User: What holds this starting minibinder against its target, a DUF6883 domain-containing protein from Solirubrobacterales?

Target: MSWPPIVGDRLPRAAEAFGITEKLVTYSLNIDHPDGGPKAKGFEQILGITLADVDHLAKTLCREVLDAVITNVRDNAPFGFVCGVRLPVTGLRERSDRVIVIQTAWHLEHADDRPRLVTAYISG

Starting binder: QEVNVSAEEAAEIIRKAESFLRSYGVDVDSSNSKYPYEYEIYDDADAADAAAGGGDADAIMISIEFDGREYLVRPRRLPQ

Folding the sequences together gives this model.
């Protein structure tokens, strides 16, 4: 059991990550969200991924996070840590020839908790 | 909200962001003199999120790696 999470380790309990579809729907793919909209525009313009594609993106993140390595850790005291993980995502339709790294952030509130998706956006 | 980079480093980060966006067909307005952009740079996603509430909803945000660190770059449309 690793606590706190450490850069270079795999994301704890990645197979049980949760909150993905909900966060994508309400935030990261929500063009109308004041904070999430700029992230959603990146998915749309670069990868052709919109809210209509949420199930596809969620499935991709669930799959890719299994082997991902923590690239940064931010202390979120007293609520644990937020871990950054970089995931490859392939675009859709006219963008299907593109593979772009997506920066994702995952919250671990307590030791032994499942990671919860906090945000996702294009990495250049 | 302000990052700890030199003006020279900030210019390079912005240049990389513009190059990336243009390589994927995203119009970052440098060819549109009517709506020039200024760029906001953050070294923390939470700081970028806090600032986004006051910015242009049409802006796109990406991250750029520079000198082994991640920076969040957000073009913000300047008023005419």
């Amino acid at each position: 059991m690793s606590w706190p999470p450490i850069v270079g380790d795999r994301l704890p309990r990645a197979a049980e990550a949760f909150g993905i579809t909900e966060k994508l729907v309400t935030y990261s793919l929500n063009i109308d969200h004041p904070d999430g909209g700029p992230k959603a525009k990146g998915f749309e313009q670069i990868l052709g991924i919109t809210l209509a594609d949420v199930d596809h993106l969620a499935k991709t993140l669930c799959r890719e996070v299994l082997d991902a390595v923590i690239t940064n850790v931010r202390d979120n005291a007293p609520f644990g840590f937020v871990c950054g993980v970089r995931l490859p995502v392939t675009g859709l339709r006219e963008r299907s020839d593109r593979v772009i790294v997506i920066q994702t952030a995952w919250h671990l509130e307590h030791a032994d908790d499942r990671p919860r998706l906090v945000t996702a956006y294009i990495s250049g | 909200q302000e990052v700890n980079v030199s003006a020279e480093e900030a210019a390079e980060i912005i240049r990389k962001a513009e190059s990336f966006l243009r390589s994927y067909g995203v119009d970052v307005d440098s060819s549109n003199s009517k709506y020039p952009y200024e760029y906001e740079i953050y070294d923390d996603a939470d700081a970028a999120d806090a600032a986004a509430g006051g910015g242009d909803a049409d802006a796109i945000m990406i991250s750029i790696e520079f000198d082994g660190r991640e920076y969040l770059v957000r073009p913000r449309r300047l008023p005419q």

Model: The binder's second strand pairs with target Ile122 and Gly124 through the backbone of Ser63. Phe20 and Tyr24 on its first helix cover a hydrophobic patch around target Ile100, while Asp46 and Asp49 on its second helix form salt bridges. All structures and outcomes here are computed rather than measured, reflecting how a model rates each variant's interface. Comparisons are with the parent sequence, the best design so far.

User: What do F20I and A59I do?

Model: Phe20 rests on target Ile100, Ile122 and Gly124; loop residue Ala59 grazes target Pro38 and Lys41. Predicted affinity falls sharply, leaving no reliable pose. Isoleucine may not replace the ring's broad surface, though either mutation could be responsible.

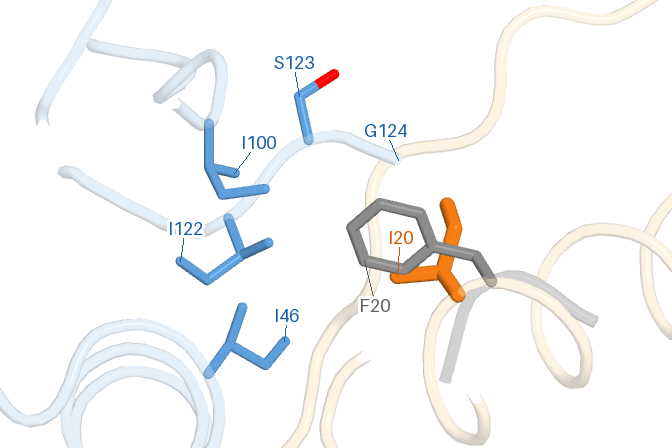
F20I overlaid on the parent pose, old side chain gray and new orange, with target Ile100, Ile122 and Gly124 in blue. These views use one predicted model apiece and draw its polar contacts as dashes; only those that persist from model to model count as bonds in the text.

User: And Y24W, A59I and M61W?

Model: Tyr24 contacts target Ile46, Arg98 and Ile100. In the loop, Ala59 skims the target and Met61 meets its Pro38, Lys39 and Tyr121. The combination is predicted to be very harmful. Placement becomes uncertain, perhaps because the larger side chains crowd the interface.

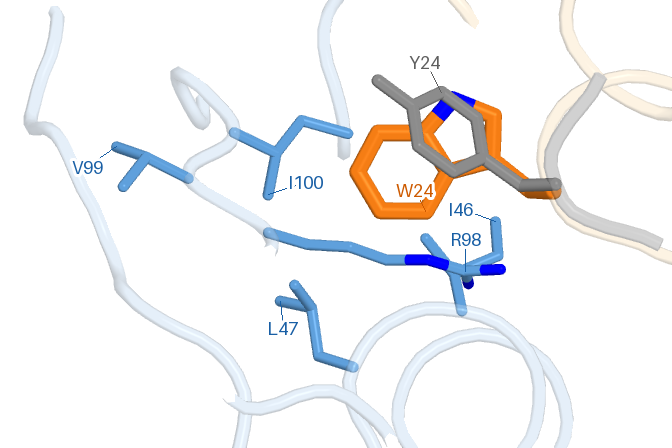
Y24W beside target Ile46, Arg98 and Ile100.

User: What about A57Q with A59M?

Model: Both loop alanines brush target Lys41. The pair is predicted to be harmless, but brings no gain and is not kept. Gln57 reaches target Ile31 while Met59 stays peripheral, suggesting room for flexible side chains.

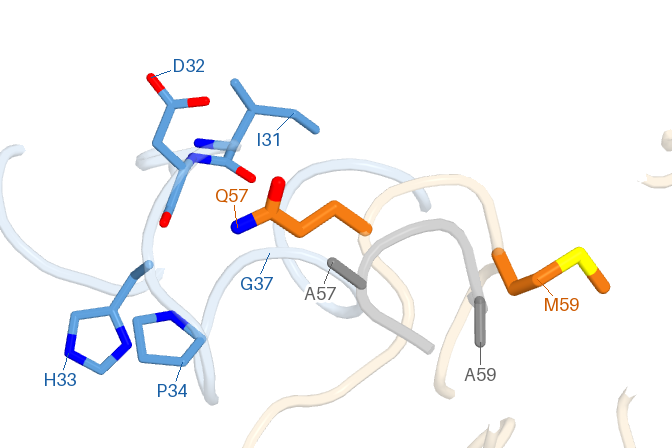
A57Q and A59M near target Ile31 through Pro34.

User: How do F20T, Y24L and D58Q fare?

Model: The two aromatics share target Ile100, and loop residue Asp58 lies at the edge of target Lys41. Predicted affinity drops steeply. No dependable pose emerges, plausibly because removing both rings uncovers the hydrophobic patch.

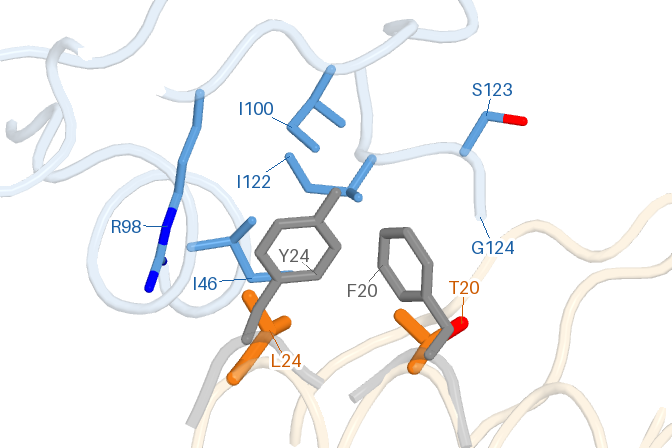
Y24L and F20T overlaid on the parent pose, by target Ile46, Ile100 and Ile122.

User: What happens with I62V and R74V?

Model: Ile62, on the second strand, touches target Ile122; the binder's Arg74, on the third, touches target Pro38. Predicted affinity holds steady, and the parent sequence stays. Val62 keeps its contact while Val74 has no consistent partner, so this arginine seems dispensable.

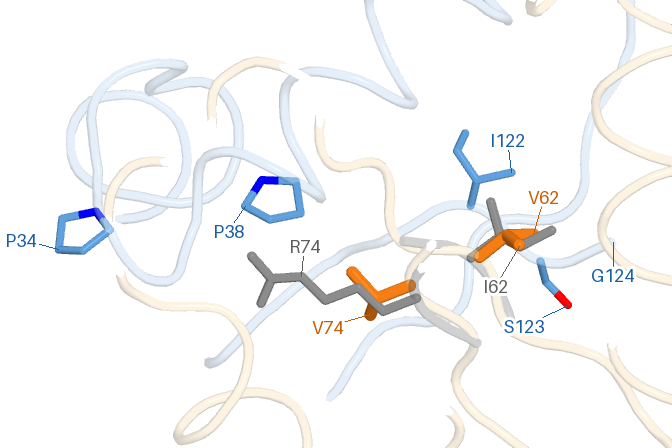
I62V and R74V with target Pro38 and Ile122.

User: And I60K, M61D and S63T?

Model: Loop residue Ile60 lies against target Lys41 and Gly42, Met61 against target Lys39 and Tyr121, and Ser63 makes the strand pairing. The variant is predicted to diminish binding greatly and has no convincing pose. Putting charges into two hydrophobic contacts may be costly.

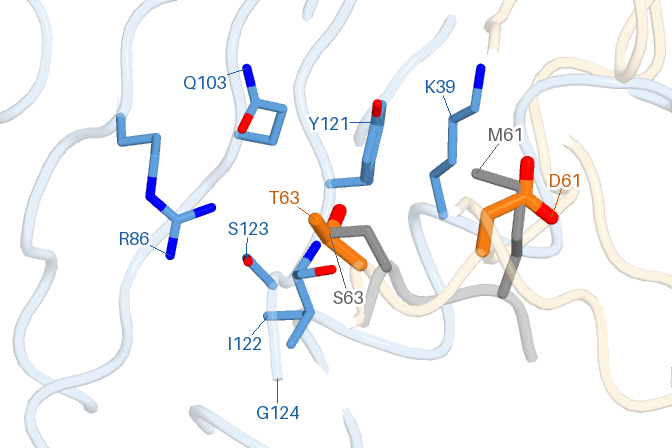
S63T and M61D overlaid on the parent pose, near target Lys39, Tyr121 and Ser123.

User: What about Y24E, D49H and G53R?

Model: Tyr24 covers the hydrophobic patch, Asp49 bonds with target Tyr27 and Lys39, and loop residue Gly53 grazes target Asp35. Predicted affinity falls. The pose is uncertain, but losing both a ring and a salt bridge could explain the decline.

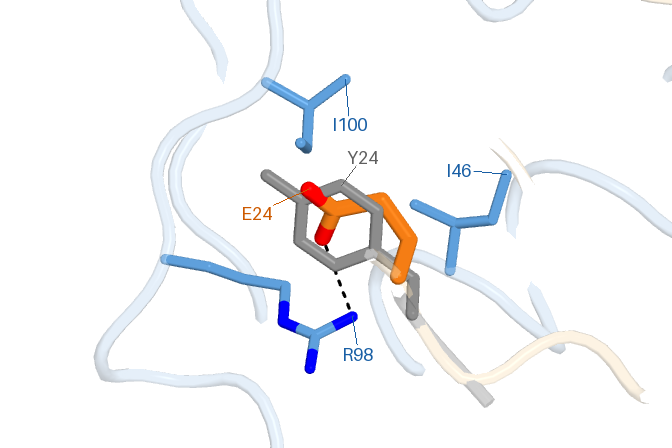
Y24E among target Ile46, Arg98 and Ile100.

User: What do D56T and L72I do?

Model: Asp56, in the loop, has no stable partner; Leu72, on the third strand, leans on target Tyr121. Predicted affinity rises sharply, and this becomes the parent sequence. Thr56 hydrogen bonds to the backbone of target His33 and touches Gly37 nearby, while Ile72 retains target Tyr121, now joined by binder Ala45. Removing an acid near target Asp32 and Asp35 may help, but neither mutation is tested alone.

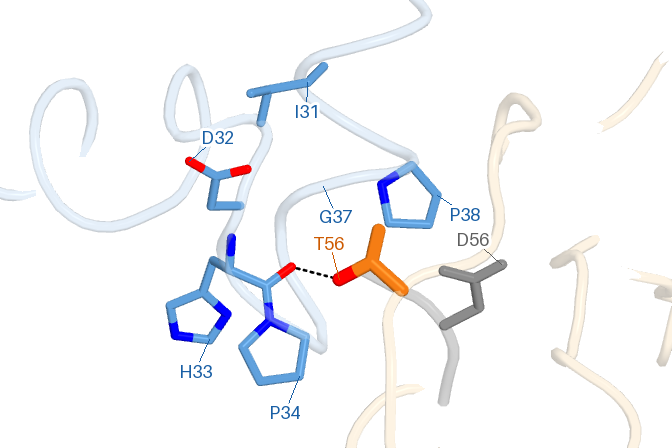
D56T near target His33 and Gly37, with the old binder overlaid on the new pose.

User: And A48D with P75Q?

Model: Ala48, in the second helix, makes no lasting target contact, and Pro75, in the third strand, meets target Pro38. The pair is predicted to be very harmful. No reliable pose remains to explain why; the binder's own fold might be disturbed.

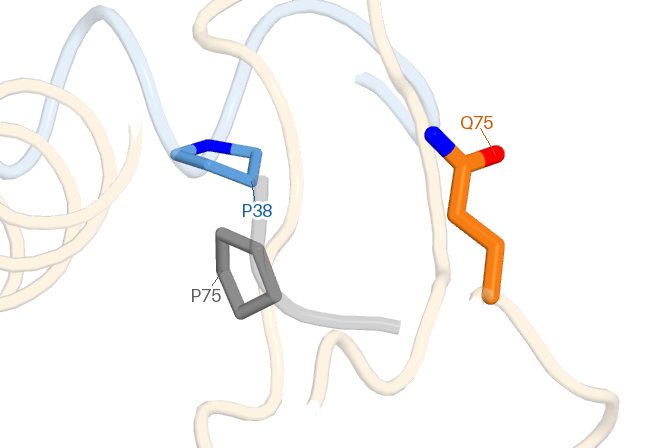
P75Q overlaid on the parent pose beside target Pro38.

User: How about D46S, I62L and P75K?

Model: Asp46 forms a salt bridge with target Arg74, while Ile62 and Pro75 touch target Ile122 and Pro38 respectively. Predicted affinity plunges. The binder cannot be placed with confidence, and the missing acid is one possible cause.

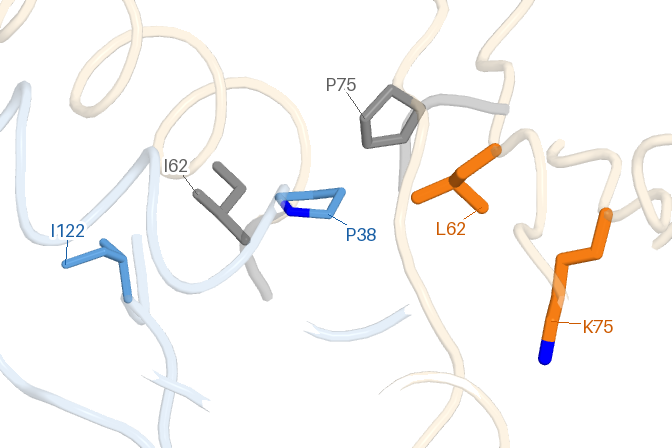
P75K and I62L overlaid on the parent pose, with target Pro38 and Ile122.

User: What comes of S19A, G54P and A57K?

Model: Ser19 in the first helix and Gly54 in the loop lack steady partners; Ala57 just reaches target Pro38. Together the mutations are predicted to boost binding, and all three enter the parent sequence. Ala19 and Pro54 remain unengaged, while Lys57 skims the target loop around Asp32. Charge attraction or a stiffer binder loop may contribute, though the contacts do not settle it.

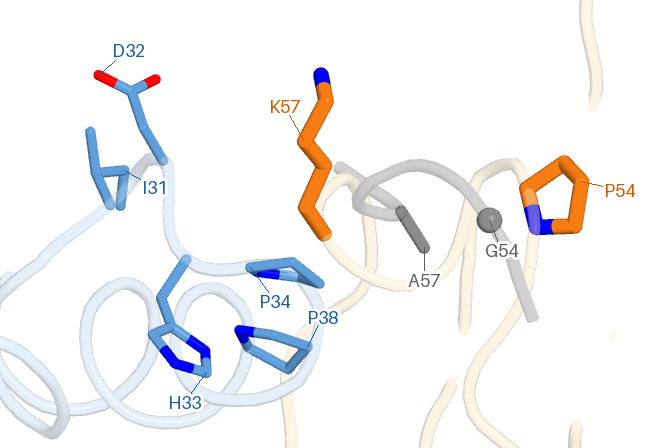
A57K and G54P near target Asp32, His33 and Pro34.

User: And D58S with E70D?

Model: Asp58 now makes a backbone hydrogen bond to target Lys41. Glu70, on the third strand, forms a salt bridge with target Arg86 and a hydrogen bond with target Gln103. Predicted affinity falls a long way, with no trustworthy pose. Aspartate keeps the charge but may be too short for these partners, and D58S could also matter.

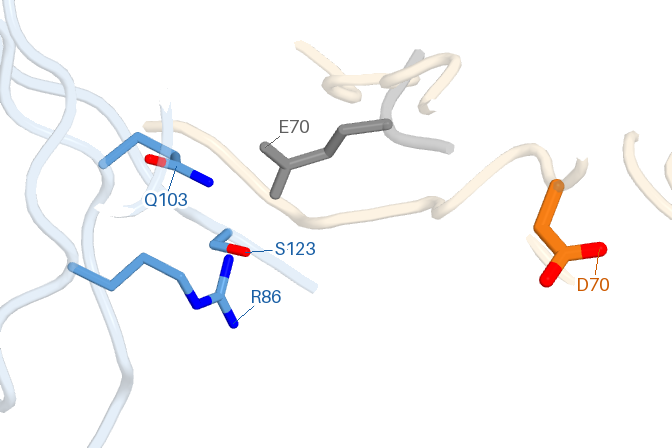
E70D overlaid on the parent pose, by target Arg86 and Gln103.

User: What about M61Q and I62L?

Model: Met61 nestles against target Pro38, Lys39 and Tyr121, and Ile62 against target Ile122. This variant is predicted to be harmful. Leu62 keeps its partner, whereas Gln61 retains a backbone bond but loses target Tyr121, suggesting that ring prefers a nonpolar neighbor.

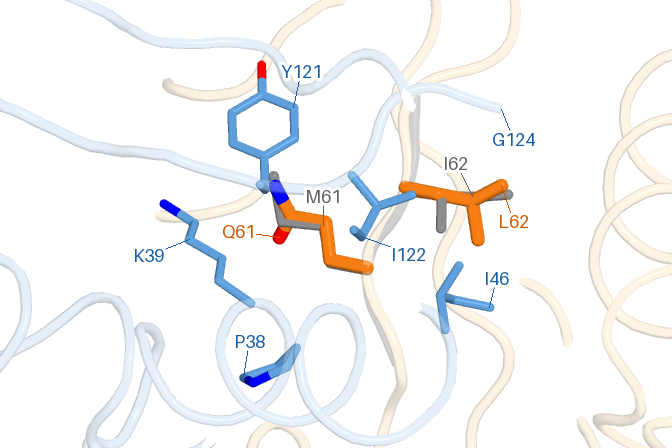
M61Q and I62L with target Pro38, Tyr121 and Ile122.

User: What do the reversions K57A and I72L do?

Model: Lys57 lightly borders the target's Asp32 loop, and Ile72 touches target Tyr121. Predicted affinity declines. Ala57 only grazes target Pro38; Leu72 keeps target Tyr121, but binder Ala45 loses it. At least one of Lys57 and Ile72 therefore seems useful.

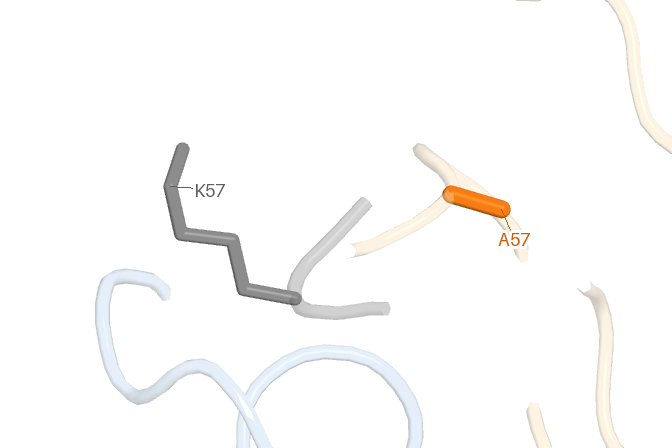
K57A, with the old binder overlaid on the new pose.

User: And D49F, K57L and M61V?

Model: Asp49 bonds with target Tyr27 and Lys39, Lys57 lies near target Asp32, and Met61 spans target Pro38, Lys39 and Tyr121. These mutations are predicted to diminish binding severely. Val61 preserves those contacts and Leu57 finds target Pro34, but Phe49 trades its polar bonds for contact with target Thr119, probably the main cost.

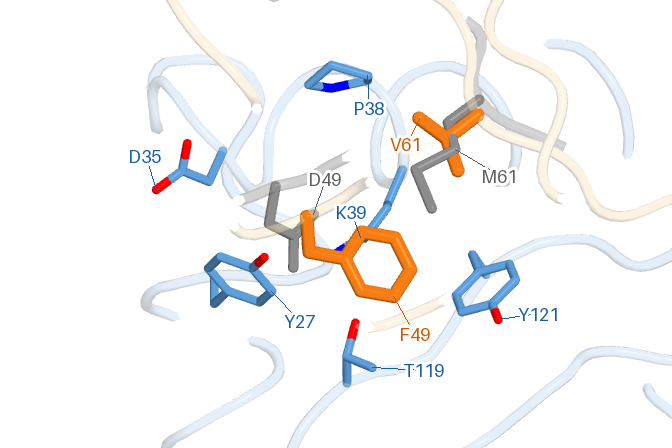
D49F and M61V among target Tyr27, Lys39, Thr119 and Tyr121.

User: How do I60M, I62L and S63N fare?

Model: Ile60 touches target Lys41, Ile62 touches target Ile122, and Ser63 supplements the strand pairing with a hydrogen bond to target Ser123. Predicted affinity goes down. Those contacts survive, and Met60 and Asn63 add more, so the cause is unclear. Binder Ile64 loses target Gly124, hinting at a shifted strand.

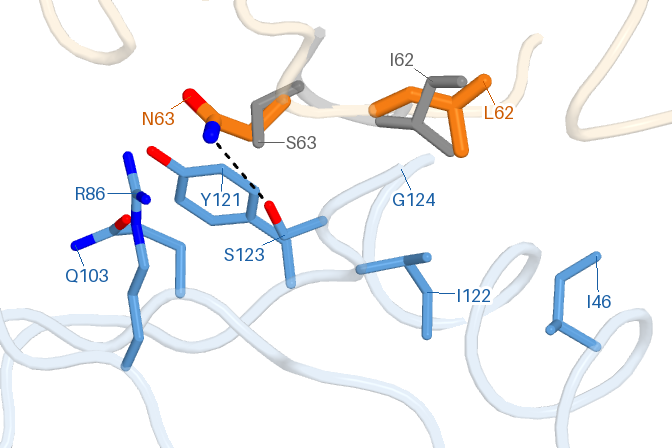
S63N and I62L along target Tyr121 through Gly124.

User: What about F20L, D46N and E70Y?

Model: Phe20 covers target Ile100, Ile122 and Gly124, while Asp46 and Glu70 pair with target Arg74 and Arg86. The set is predicted to be harmful. Leu20 reaches only the glycine, and Asn46 and Tyr70 meet their arginines without salt bridges. These losses apparently outweigh a new bridge from binder Lys57 to target Asp32.

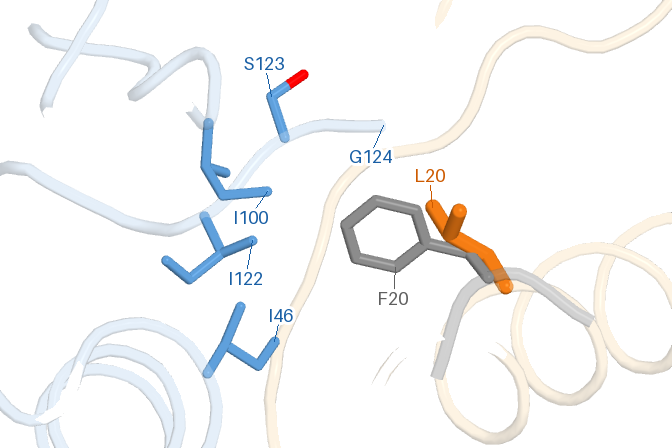
F20L beside target Ile100, Ile122 and Gly124.

User: And L21A, K57E and I64F?

Model: Leu21, in the first helix, brushes target Ile46; Lys57 borders target Asp32; Ile64, in the second strand, rests on target Gly124. Predicted affinity falls heavily. Phe64 keeps its contact, but Ala21 and Glu57 have no steady ones. Target Asp32 may repel the glutamate, and shrinking Leu21 could loosen the binder's core.

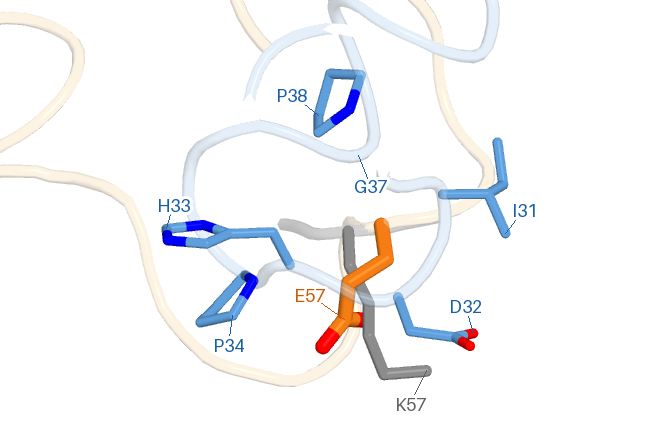
K57E near target Ile31, Asp32 and Pro34.

User: What do A52F and E70S do?

Model: Loop residue Ala52 sits against target Asp35, and Glu70 engages target Arg86 and Gln103. The pair is predicted to diminish binding. Phe52 contacts target Pro34 instead, and Ser70 loses both partners. Binder Glu65 picks up target Arg86, seemingly without compensating fully.

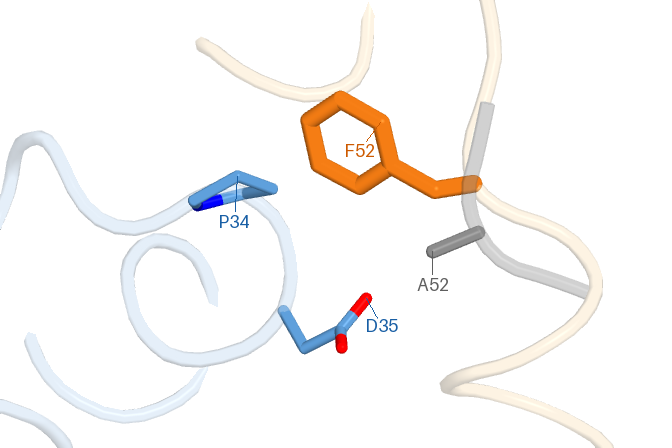
A52F beside target Pro34 and Asp35.

User: Which design is best overall?

Model: The variant carrying S19A, G54P, D56T, A57K and L72I, with a confidently modelled interface and much higher predicted affinity than the start.

Final binder: QEVNVSAEEAAEIIRKAEAFLRSYGVDVDSSNSKYPYEYEIYDDADAADAAAGPGTKDAIMISIEFDGREYIVRPRRLPQ

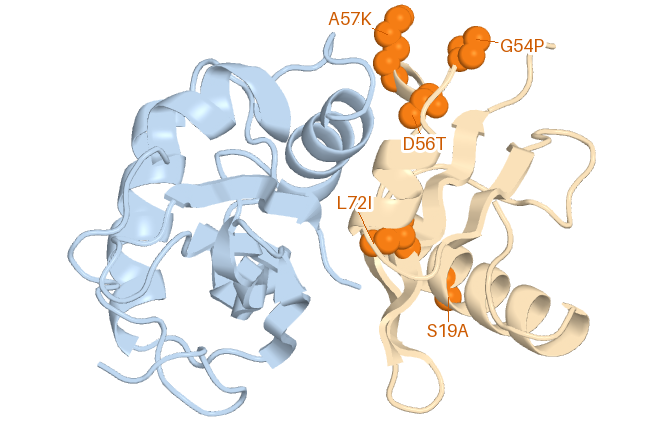
The final complex, target pale blue and binder pale orange, with side chains that differ from the start as orange spheres.

User: What does this target want from a binder?

Model: The predictions favor aromatic Phe20 and Tyr24 over the target's Ile100 patch, nonpolar Met61 and Ile72 against its Tyr121, and a small Ser63 pairing with its terminal backbone. They also favor acids facing its basic residues: binder Asp46 to target Arg74, Asp49 to target Lys39, and the longer Glu70 to target Arg86. Near the target's acidic Asp32 loop, the preferred binder has neutral Thr56 and positive Lys57. Binder position 62 accepts isoleucine or valine, whereas every variant with leucine there is predicted to bind less well.

The predictions argue against shrinking the aromatics, removing the salt bridges, making position 61 polar, putting an acid at 57 or replacing Pro75. Because every variant combines mutations, each single-position preference remains an inference.